The target was a muconolactone isomerase domain-containing protein from a Dehalococcoidia bacterium.

Target sequence: MASGASRRPYGSLPTSRPGVTGPERGVAGVLFSVRLVSRQPADLDAEAWQGVVAQQLAATKALRDEGKIKAIYRETGSGVLAIFDVTDAAEMDQILAGLPMGRYFSSVSANAIWDMGPALENA

Starting antibody Fv, numbered sequentially along each chain: VH: QVHLQQSGAELLRPGTSVKMSCKASGYTSTVGATGWTKQRPGHGLEWIGDIFLGAGYTNYNEKFKGKATLTADKSSSTAYMQFSSLTSEDSAIYYCARDGFIGAAAQPMAYWGQGTSVTVSS VL: DIILTQDELSNPVTSGESVSISCRSSKSLVASNKYIYLNWFLQRPGQSPQLLIYLNSRRFSGVSDRFSGSGSGTDFTLEISRVKAEDVGVYYCQQDVQIPPTFGGGTKLEIK

Computed backbone of the complex, before any changes:
């Protein structure tokens, strides 16, 4: 099992403050913008699809409860947009590969992002 | 330390029903389904269906629709499978299995029960 | 349903050697998300199946690094290096790219 053992912070680089290296948990995470689009596949009837959707919702709730999903939205007329806070890209990949609906997504994107809020406050 | 304990062996007559159980223990954070698999000598492994204990939703292999009924008791972490109208072709070992997880990422059918032997004799 | 075909090993394997177990699928197991939904299980004599490899190449927790999975599309291989007595049993590939998940017929590993 490839674990995200890399500890090199990427968005936590010293931007100009020596004290910014506080607790790794609060600074070391990586944010991802994730977009997921799915459709009921032709070879699953509605009952089978309901089961997949229910499992996906439960997994999504678990991710949010663990702090891995910071925000999640339905994009009207499209799919789901979620903001993930994970240890590294390897963990993001592991989550995406293991989602109950994963095999049925017609589109998956995950982009590393960073919170500009602190930079704005220090400007 | 996830452990799945299945109910004991069954000897049954054709035309009757059987209900077997699969109780999970040692499970700390799970959202996966409990699946059921049939194994007969010479016929390999066949997936019967699964049940998501959280909401009770089921998925069935079309081959077993109307034959198998999956239910669950969330409070005891127990899944049940009932077979109806038994025939000799239902003689098999039946396994339950559940997903494992790294965080919320599923590892499919990671934990298996010990199997329930069902024998249908005329 | 997706049919998975596994060949028999022609002879028992010598302890300490490597062995490759093949699995061929009637359809691509690459899902629309680009992941490959092919798993491997070992069933030792008298025991329940146990997960070895999932998503083609990922080892389950506690599985020895002597086991590795590879392949793409419809052709898959489980490699077992330095085969030991504890590796004896039947190896099944399984797809879960679509419902119903299906298993291959199994490949029996014996050590001479």
């Amino acid at each position: 099992m490839a674990s995200g053992a890399s500890r090199r912070p990427y968005g936590s680089l010293p931007t100009s403050r020596p004290g910014v290296t506080g607790p790794e948990r609060g600074v070391a995470g990586v944010l991802f913008s994730v977009r997921l689009v799915s459709r009921q596949p032709a070879d699953l009837d509605a009952e089978a699809w309901q089961g997949v959707v229910a499992q996906q919702l439960a997994a999504t709730k678990a991710l949010r409860d663990e702090g891995k999903i910071k925000a999640i939205y339905r994009e009207t007329g499209s799919g789901v947009l979620a903001i993930f806070d994970v240890t590294d890209a390897a963990e993001m990949d592991q989550i995406l590969a293991g989602l109950p609906m994963g095999r049925y997504f017609s589109s998956v994107s995950a982009n590393a992002i960073w919170d500009m809020g602190p930079a704005l406050e220090n400007a | 330390q996830v452990h799945l304990q299945q109910s004991g062996a069954e000897l049954l007559r054709p035309g009757t029903s059987v209900k077997m159980s699969c109780k999970a223990s040692g499970y700390t954070s799970t959202v996966g389904a409990t699946g059921w698999t049939k194994q007969r000598p010479g016929h390999g492994l066949e997936w019967i269906g699964d049940i998501f204990l959280g909401a009770g939703y089921t998925n069935y292999n079309e081959k077993f629709k109307g034959k198998a009924t999956l239910t669950a008791d969330k409070s005891s972490s127990t899944a049940y499978m009932q077979f109806s109208s038994l025939t000799s072709e239902d003689s098999a070992i039946y396994y339950c299995a559940r997903d494992g997880f790294i965080g919320a990422a599923a590892q499919p059918m990671a934990y298996w029960g010990q199997g329930t032997s069902v024998t249908v004799s005329s | 349903d997706i049919i998975l075909t596994q060949d028999e090993l022609s002879n028992p394997v010598t302890s300490g050697e490597s062995v490759s177990i093949s699995c061929r699928s009637s359809k691509s197991l690459v899902a629309s998300n680009k992941y490959i939904y092919l798993n491997w299980f070992l069933q030792r004599p008298g025991q329940s199946p146990q997960l070895l490899i999932y998503l083609n190449s990922r080892r389950f927790s506690g599985v020895s690094d002597r086991f590795s999975g590879s392949g793409s599309g419809t052709d898959f291989t489980l490699e077992i290096s330095r085969v030991k007595a504890e590796d004896v049993g039947v190896y099944y590939c399984q797809q879960d790219v679509q419902i119903p998940p299906t298993f291959g017929g199994g490949t029996k590993l014996e050590i001479k």

All structures and changes in binding described here were predicted by computation, and none was measured in the laboratory.

## Mutant 1: VH Y57H

VH Y57, in CDR-H2, lay against Q50, G51 and A54 on a target helix. The binder was altered by Y57H, and its predicted grip on the target was loosened.

Histidine still met G51 and A54 but no longer reached Q50. Elsewhere, VH N59 parted from target A48, and VL Y35 lost its contact with target L96 and its hydrogen bond to the backbone of target D93. Glycine and alanine leave a flat patch on a helix, which the smaller, more polar ring probably covered less well.

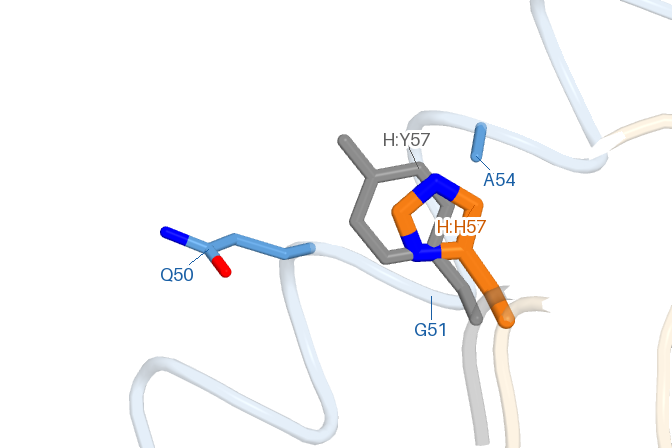
VH Y57H, with the old side chain in gray, the new one in orange and target Q50, G51 and A54 in blue. Throughout, dashed lines are the polar contacts of just the one model drawn; the text counts only contacts that most of the models share.

## Mutant 2: VH Y57R

The tyrosine over target Q50, G51 and A54 was next exchanged for arginine. With VH Y57R, the modelled association deteriorated sharply relative to the parent sequence.

No reliable binding arrangement emerged, so the new contacts were unknown. A flexible, charged side chain was presumably a poor substitute for a rigid ring on this small, largely nonpolar patch.

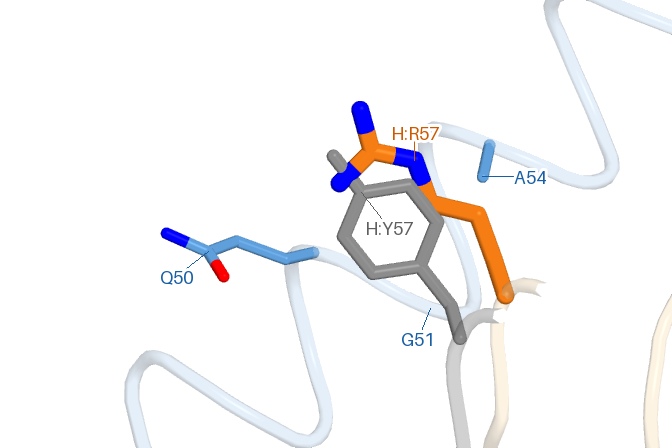
VH Y57R beside target Q50, G51 and A54.

## Mutant 3: VH Y57H and VL N33D

This mutant combined VH Y57H, at the same helical patch, with VL N33D in CDR-L1. VL N33 had rested against target G102 and hydrogen-bonded to its backbone. The predicted effect on binding, judged against the parent sequence, was a large reduction.

The Fv could not be placed with confidence. Aspartate lacks the amide donor of asparagine and may have forfeited the bond to G102. That would fit the pair faring worse than Y57H alone, although N33D was never examined by itself.

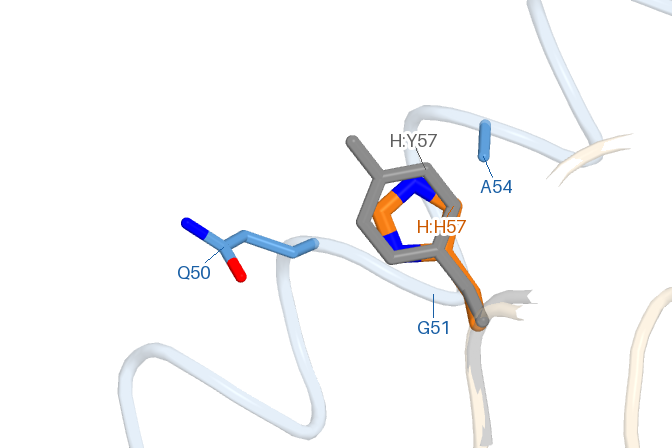
VH Y57H near target Q50, G51 and A54, with the mutant laid onto the parent's pose.

## Mutant 4: VL Y37E

VL Y37, in CDR-L1, hydrogen-bonded to the backbone of target A97 and leaned on target R103. The model suggested that Y37E left affinity far lower than before.

No dependable complex was obtained. Although glutamate can pair with arginine, R103 already had a salt bridge to VL D96. The mutation probably sacrificed useful aromatic packing while adding a charge that was costly to bury.

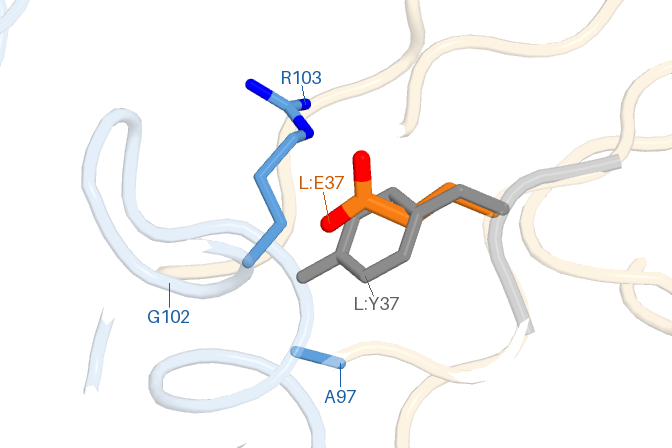
VL Y37E superimposed on the parent's pose, with target A97, G102 and R103.

## Mutant 5: VH Y57M

Methionine replaced the CDR-H2 tyrosine that covered target Q50, G51 and A54. Given VH Y57M, the mutant was expected to fall far short of the parent sequence in binding the target.

Its position on the target was uncertain. Hydrophobic character alone was apparently insufficient, which pointed to a need for the flat ring of tyrosine, its hydroxyl or both. The starting design remained the parent sequence.

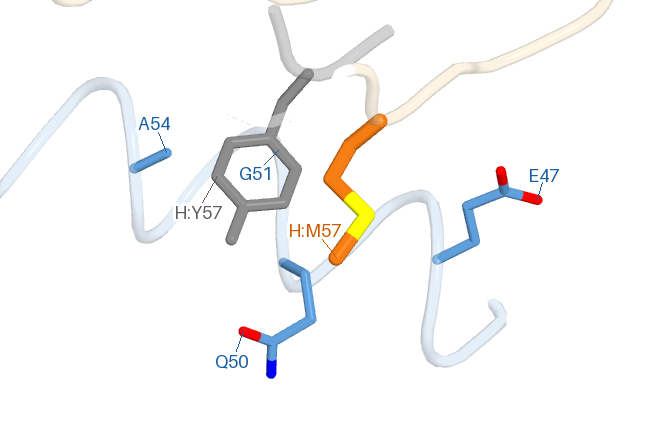
VH Y57M facing target E47, Q50, G51 and A54.

## Mutant 6: VH A33I and VL V97L

VH A33, in CDR-H1, only grazed target Q55, and VL V97, in CDR-L3, made similarly faint contact with target R103. The binder was altered by A33I and V97L together. Its predicted grip was thereby tightened, and both mutations entered the parent sequence.

VH I33 now sat against Q55, whereas VL L97 still only brushed R103. The larger isoleucine may have filled a gap beside the helix, but neither mutation was tested alone, so the gain belonged to the pair. It came despite the loss of the hydrogen bond from VL Y37 to target A97, suggesting that this bond was not that tyrosine's main contribution.

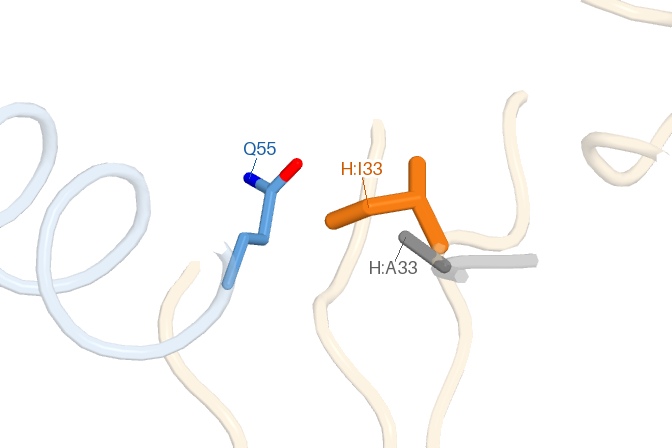
VH A33I next to target Q55.

## Mutant 7: VH Y57W

In the new parent sequence, VH Y57 still lay across target Q50, G51 and A54. With Y57W, the computed association deteriorated greatly.

The model gave no trustworthy placement from which to read contacts. Tryptophan is aromatic but bulkier than tyrosine and has no hydroxyl. Taken with the other replacements, it implied a site sensitive to the particular size and shape of the side chain.

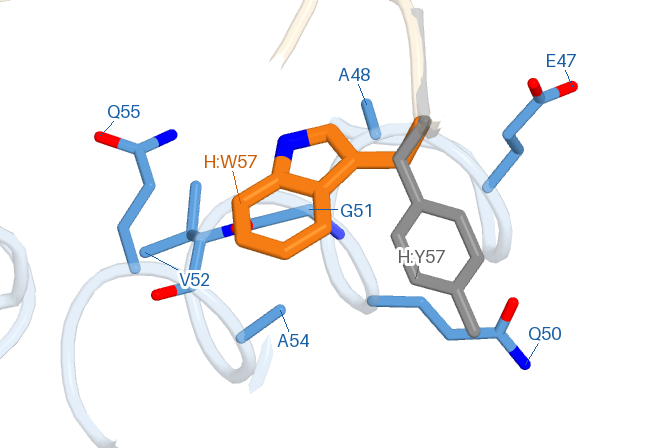
VH Y57W laid onto the parent's pose, among target residues including E47, Q50, G51, A54 and Q55.

## Mutant 8: VH F52W and VL I99V

VH F52, in CDR-H2, contacted target A54 and Q55, while VL I99, in CDR-L3, touched L44 in a target loop. Judged against the parent sequence, the predicted effect of F52W with I99V was a reduction in binding.

VH W52 kept the old contacts and extended to target A58. VL V99 retained L44 and formed a hydrogen bond to target D43 through its own backbone. However, the Fv shifted on the target, and VH V31 lost its contact with A58. The larger ring may have displaced its neighbor, but its effect could not be separated from that of shortening VL I99.

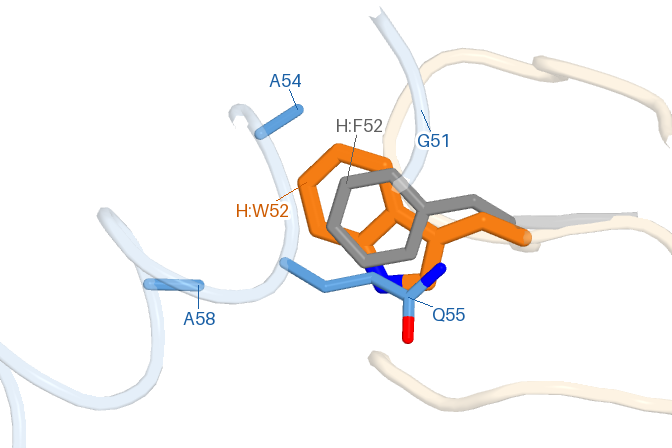
VH F52W with target G51, A54, Q55 and A58.

## Mutant 9: VH Y57H

Histidine again replaced the tyrosine on target Q50, G51 and A54, now in the presence of VH I33 and VL L97. The model suggested that VH Y57H left affinity much lower than that of the parent sequence.

This time no well-defined complex was found. The adopted mutations evidently did not make up for the coverage that tyrosine seemed to provide.

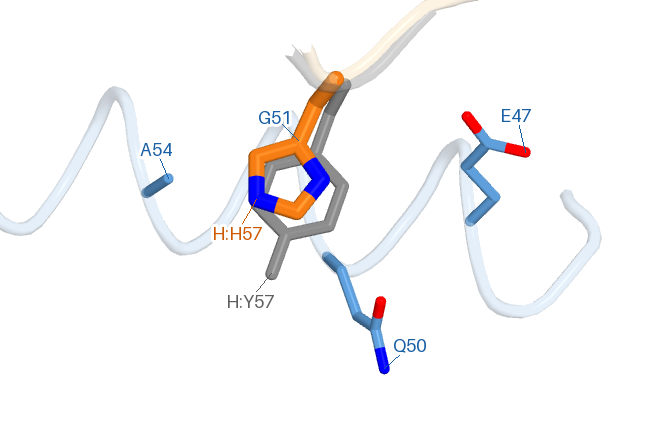
VH Y57H overlaid on the parent's pose, beside target E47, Q50, G51 and A54.

## Mutant 10: VH A104F and VL Y54D

VH A104, in CDR-H3, nestled against target A59 and L63, while the framework residue VL Y54 had no consistent contact with the target. Given A104F and Y54D, the mutant was expected to bind far less well than the parent sequence.

Its contacts could not be assigned reliably. Phenylalanine may have been too large for the space around the alanine methyl group, or aspartate may have unsettled the neighboring binder loops. Either mutation, or both, could have been responsible.

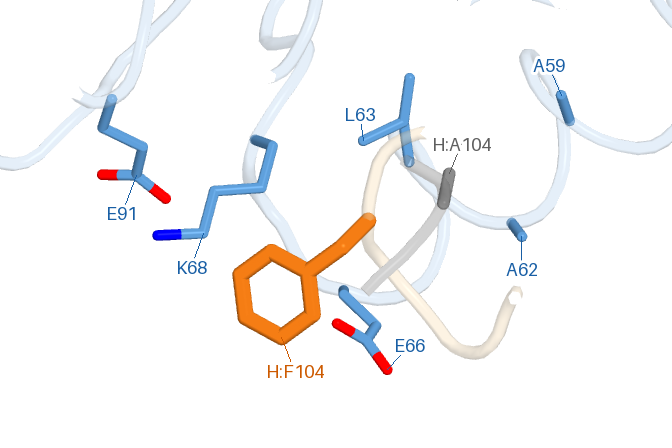
VH A104F among target A59, A62, L63, E66, K68 and E91.

## Mutant 11: VH A106L

VH A106, in CDR-H3, shared a backbone-to-backbone hydrogen bond with target G98. Altering the binder by A106L tightened its predicted grip, and the mutation was carried forward.

Leucine preserved the hydrogen bond and also settled against G98. Because glycine has no side chain, a partner can approach its backbone closely. The longer nonpolar side chain probably used this room without disturbing the existing bond.

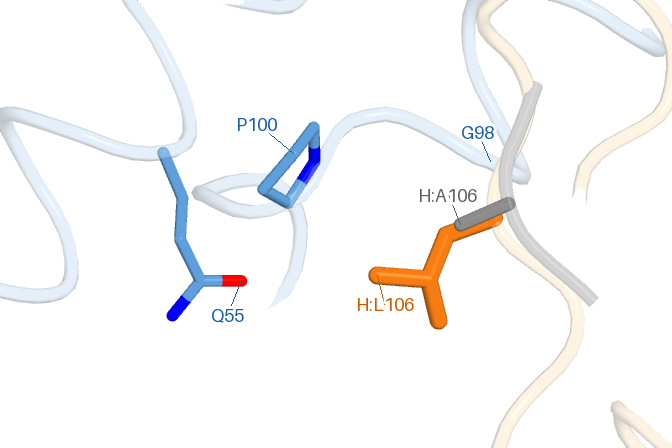
VH A106L near target Q55, G98 and P100.

## Mutant 12: VL P101Y

VL P101, in CDR-L3, made no persistent contact with the target. With P101Y, the modelled association improved, and this mutant became the parent sequence.

The tyrosine only skimmed target R103 and Y104. Nearby, however, VL D96 regained a salt bridge to R103 that had lapsed since the starting design, and VL I99 came to rest against target D43. The benefit may therefore have been indirect, with the exchange of proline for tyrosine letting the loop present its other residues better.

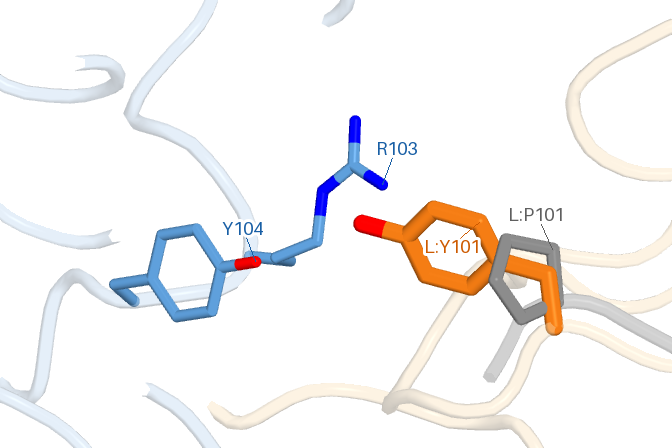
VL P101Y beside target R103 and Y104.

## Mutant 13: VH Y57H

By this stage VH Y57 touched target E47 as well as Q50, G51 and A54. The computed effect of Y57H on binding, judged against the updated parent sequence, was a large reduction.

Histidine retained only G51. VH T58 lost its backbone and side-chain hydrogen bonds to E47, and VH N59 separated from target A48. A new hydrogen bond between VL Y101 and target R103 did not compensate. VH Y57 thus appeared both to cover the helix and to hold the adjoining stretch of CDR-H2 against it.

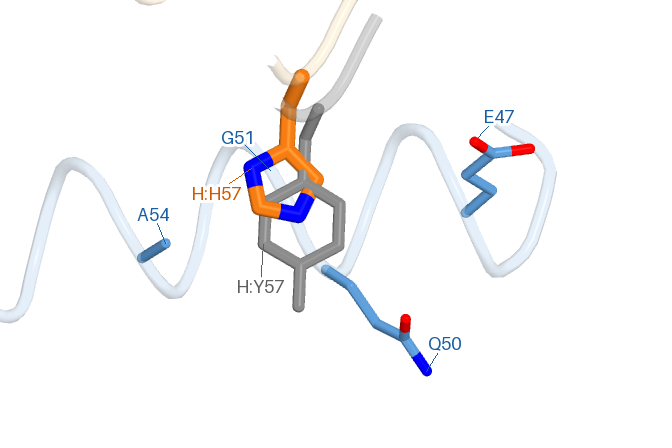
VH Y57H opposite target E47, Q50, G51 and A54.

## Mutant 14: VL I99L

VL I99 lay against target D43 and L44, and its backbone hydrogen-bonded to D43. The model suggested that I99L left affinity lower than before, so the parent sequence was retained.

Leucine kept the hydrogen bond and the L44 contact but no longer fitted closely against D43. As in the preceding mutant, VL Y101 gained a hydrogen bond to target R103, while VH T58 and N59 lost their hold on target E47 and A48. Moving the branch point of the side chain may have changed how the Fv sat on this loop and the helix that follows it.

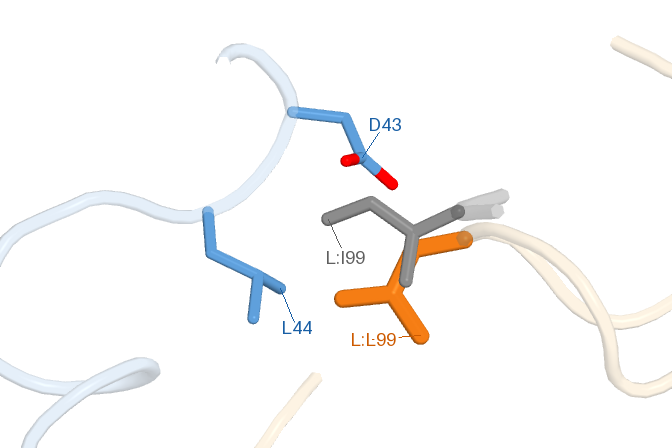
VL I99L with target D43 and L44.

## The resulting design

The best design was mutant 12, which carried VH A33I and A106L together with VL V97L and P101Y. Its complex was modelled with confidence, and its predicted binding was far better than that of the starting Fv.

Final sequence: VH: QVHLQQSGAELLRPGTSVKMSCKASGYTSTVGITGWTKQRPGHGLEWIGDIFLGAGYTNYNEKFKGKATLTADKSSSTAYMQFSSLTSEDSAIYYCARDGFIGAALQPMAYWGQGTSVTVSS VL: DIILTQDELSNPVTSGESVSISCRSSKSLVASNKYIYLNWFLQRPGQSPQLLIYLNSRRFSGVSDRFSGSGSGTDFTLEISRVKAEDVGVYYCQQDLQIPYTFGGGTKLEIK

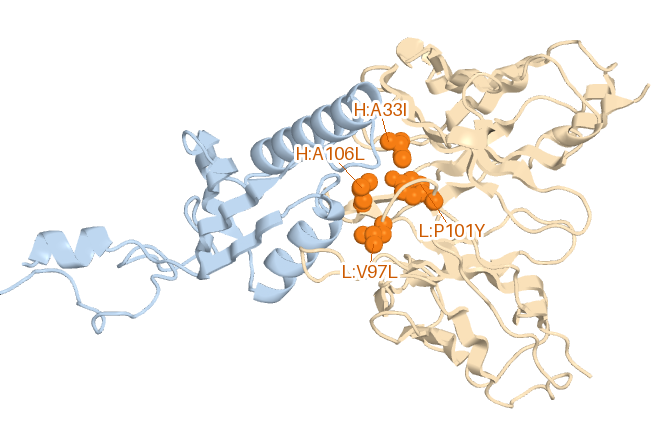
The whole final complex, with the target in pale blue, the binder in pale orange and the side chains that differ from the start as orange spheres.

Along the target helix running from E47 to L63, the predictions favored tyrosine at VH 57 over every alternative tried. It covered the flat patch at target G51 and A54, while VH T58 bonded to target E47 and VH V31, F52 and A104 supplied nonpolar contacts farther along. At the preceding target loop, isoleucine was preferred to leucine at VL 99 against D43 and L44, and VH K65 paired with target D45.

The other main target surface, from D93 to F105, was met by aromatic rings, backbone-directed hydrogen bonds and complementary charges. VL S32, N33, Y35 and Y37 bonded to its backbone, VL R58 paired with target D93, and VL D96 paired with target R103. Here the predictions favored leucine at VH 106, over target G98 and P100, and tyrosine at VL 101. Larger aliphatic residues at VH 33 and VL 97 were supported only as a pair.

The predictions disfavored replacing VH Y57 or putting glutamate at VL 37. VH F52W, VH A104F, VL N33D, VL Y54D and VL I99V also warranted caution, although each appeared only in a double mutant. Overall, predicted binding was best served by keeping the established contacts and enlarging small side chains that had scarcely reached the target.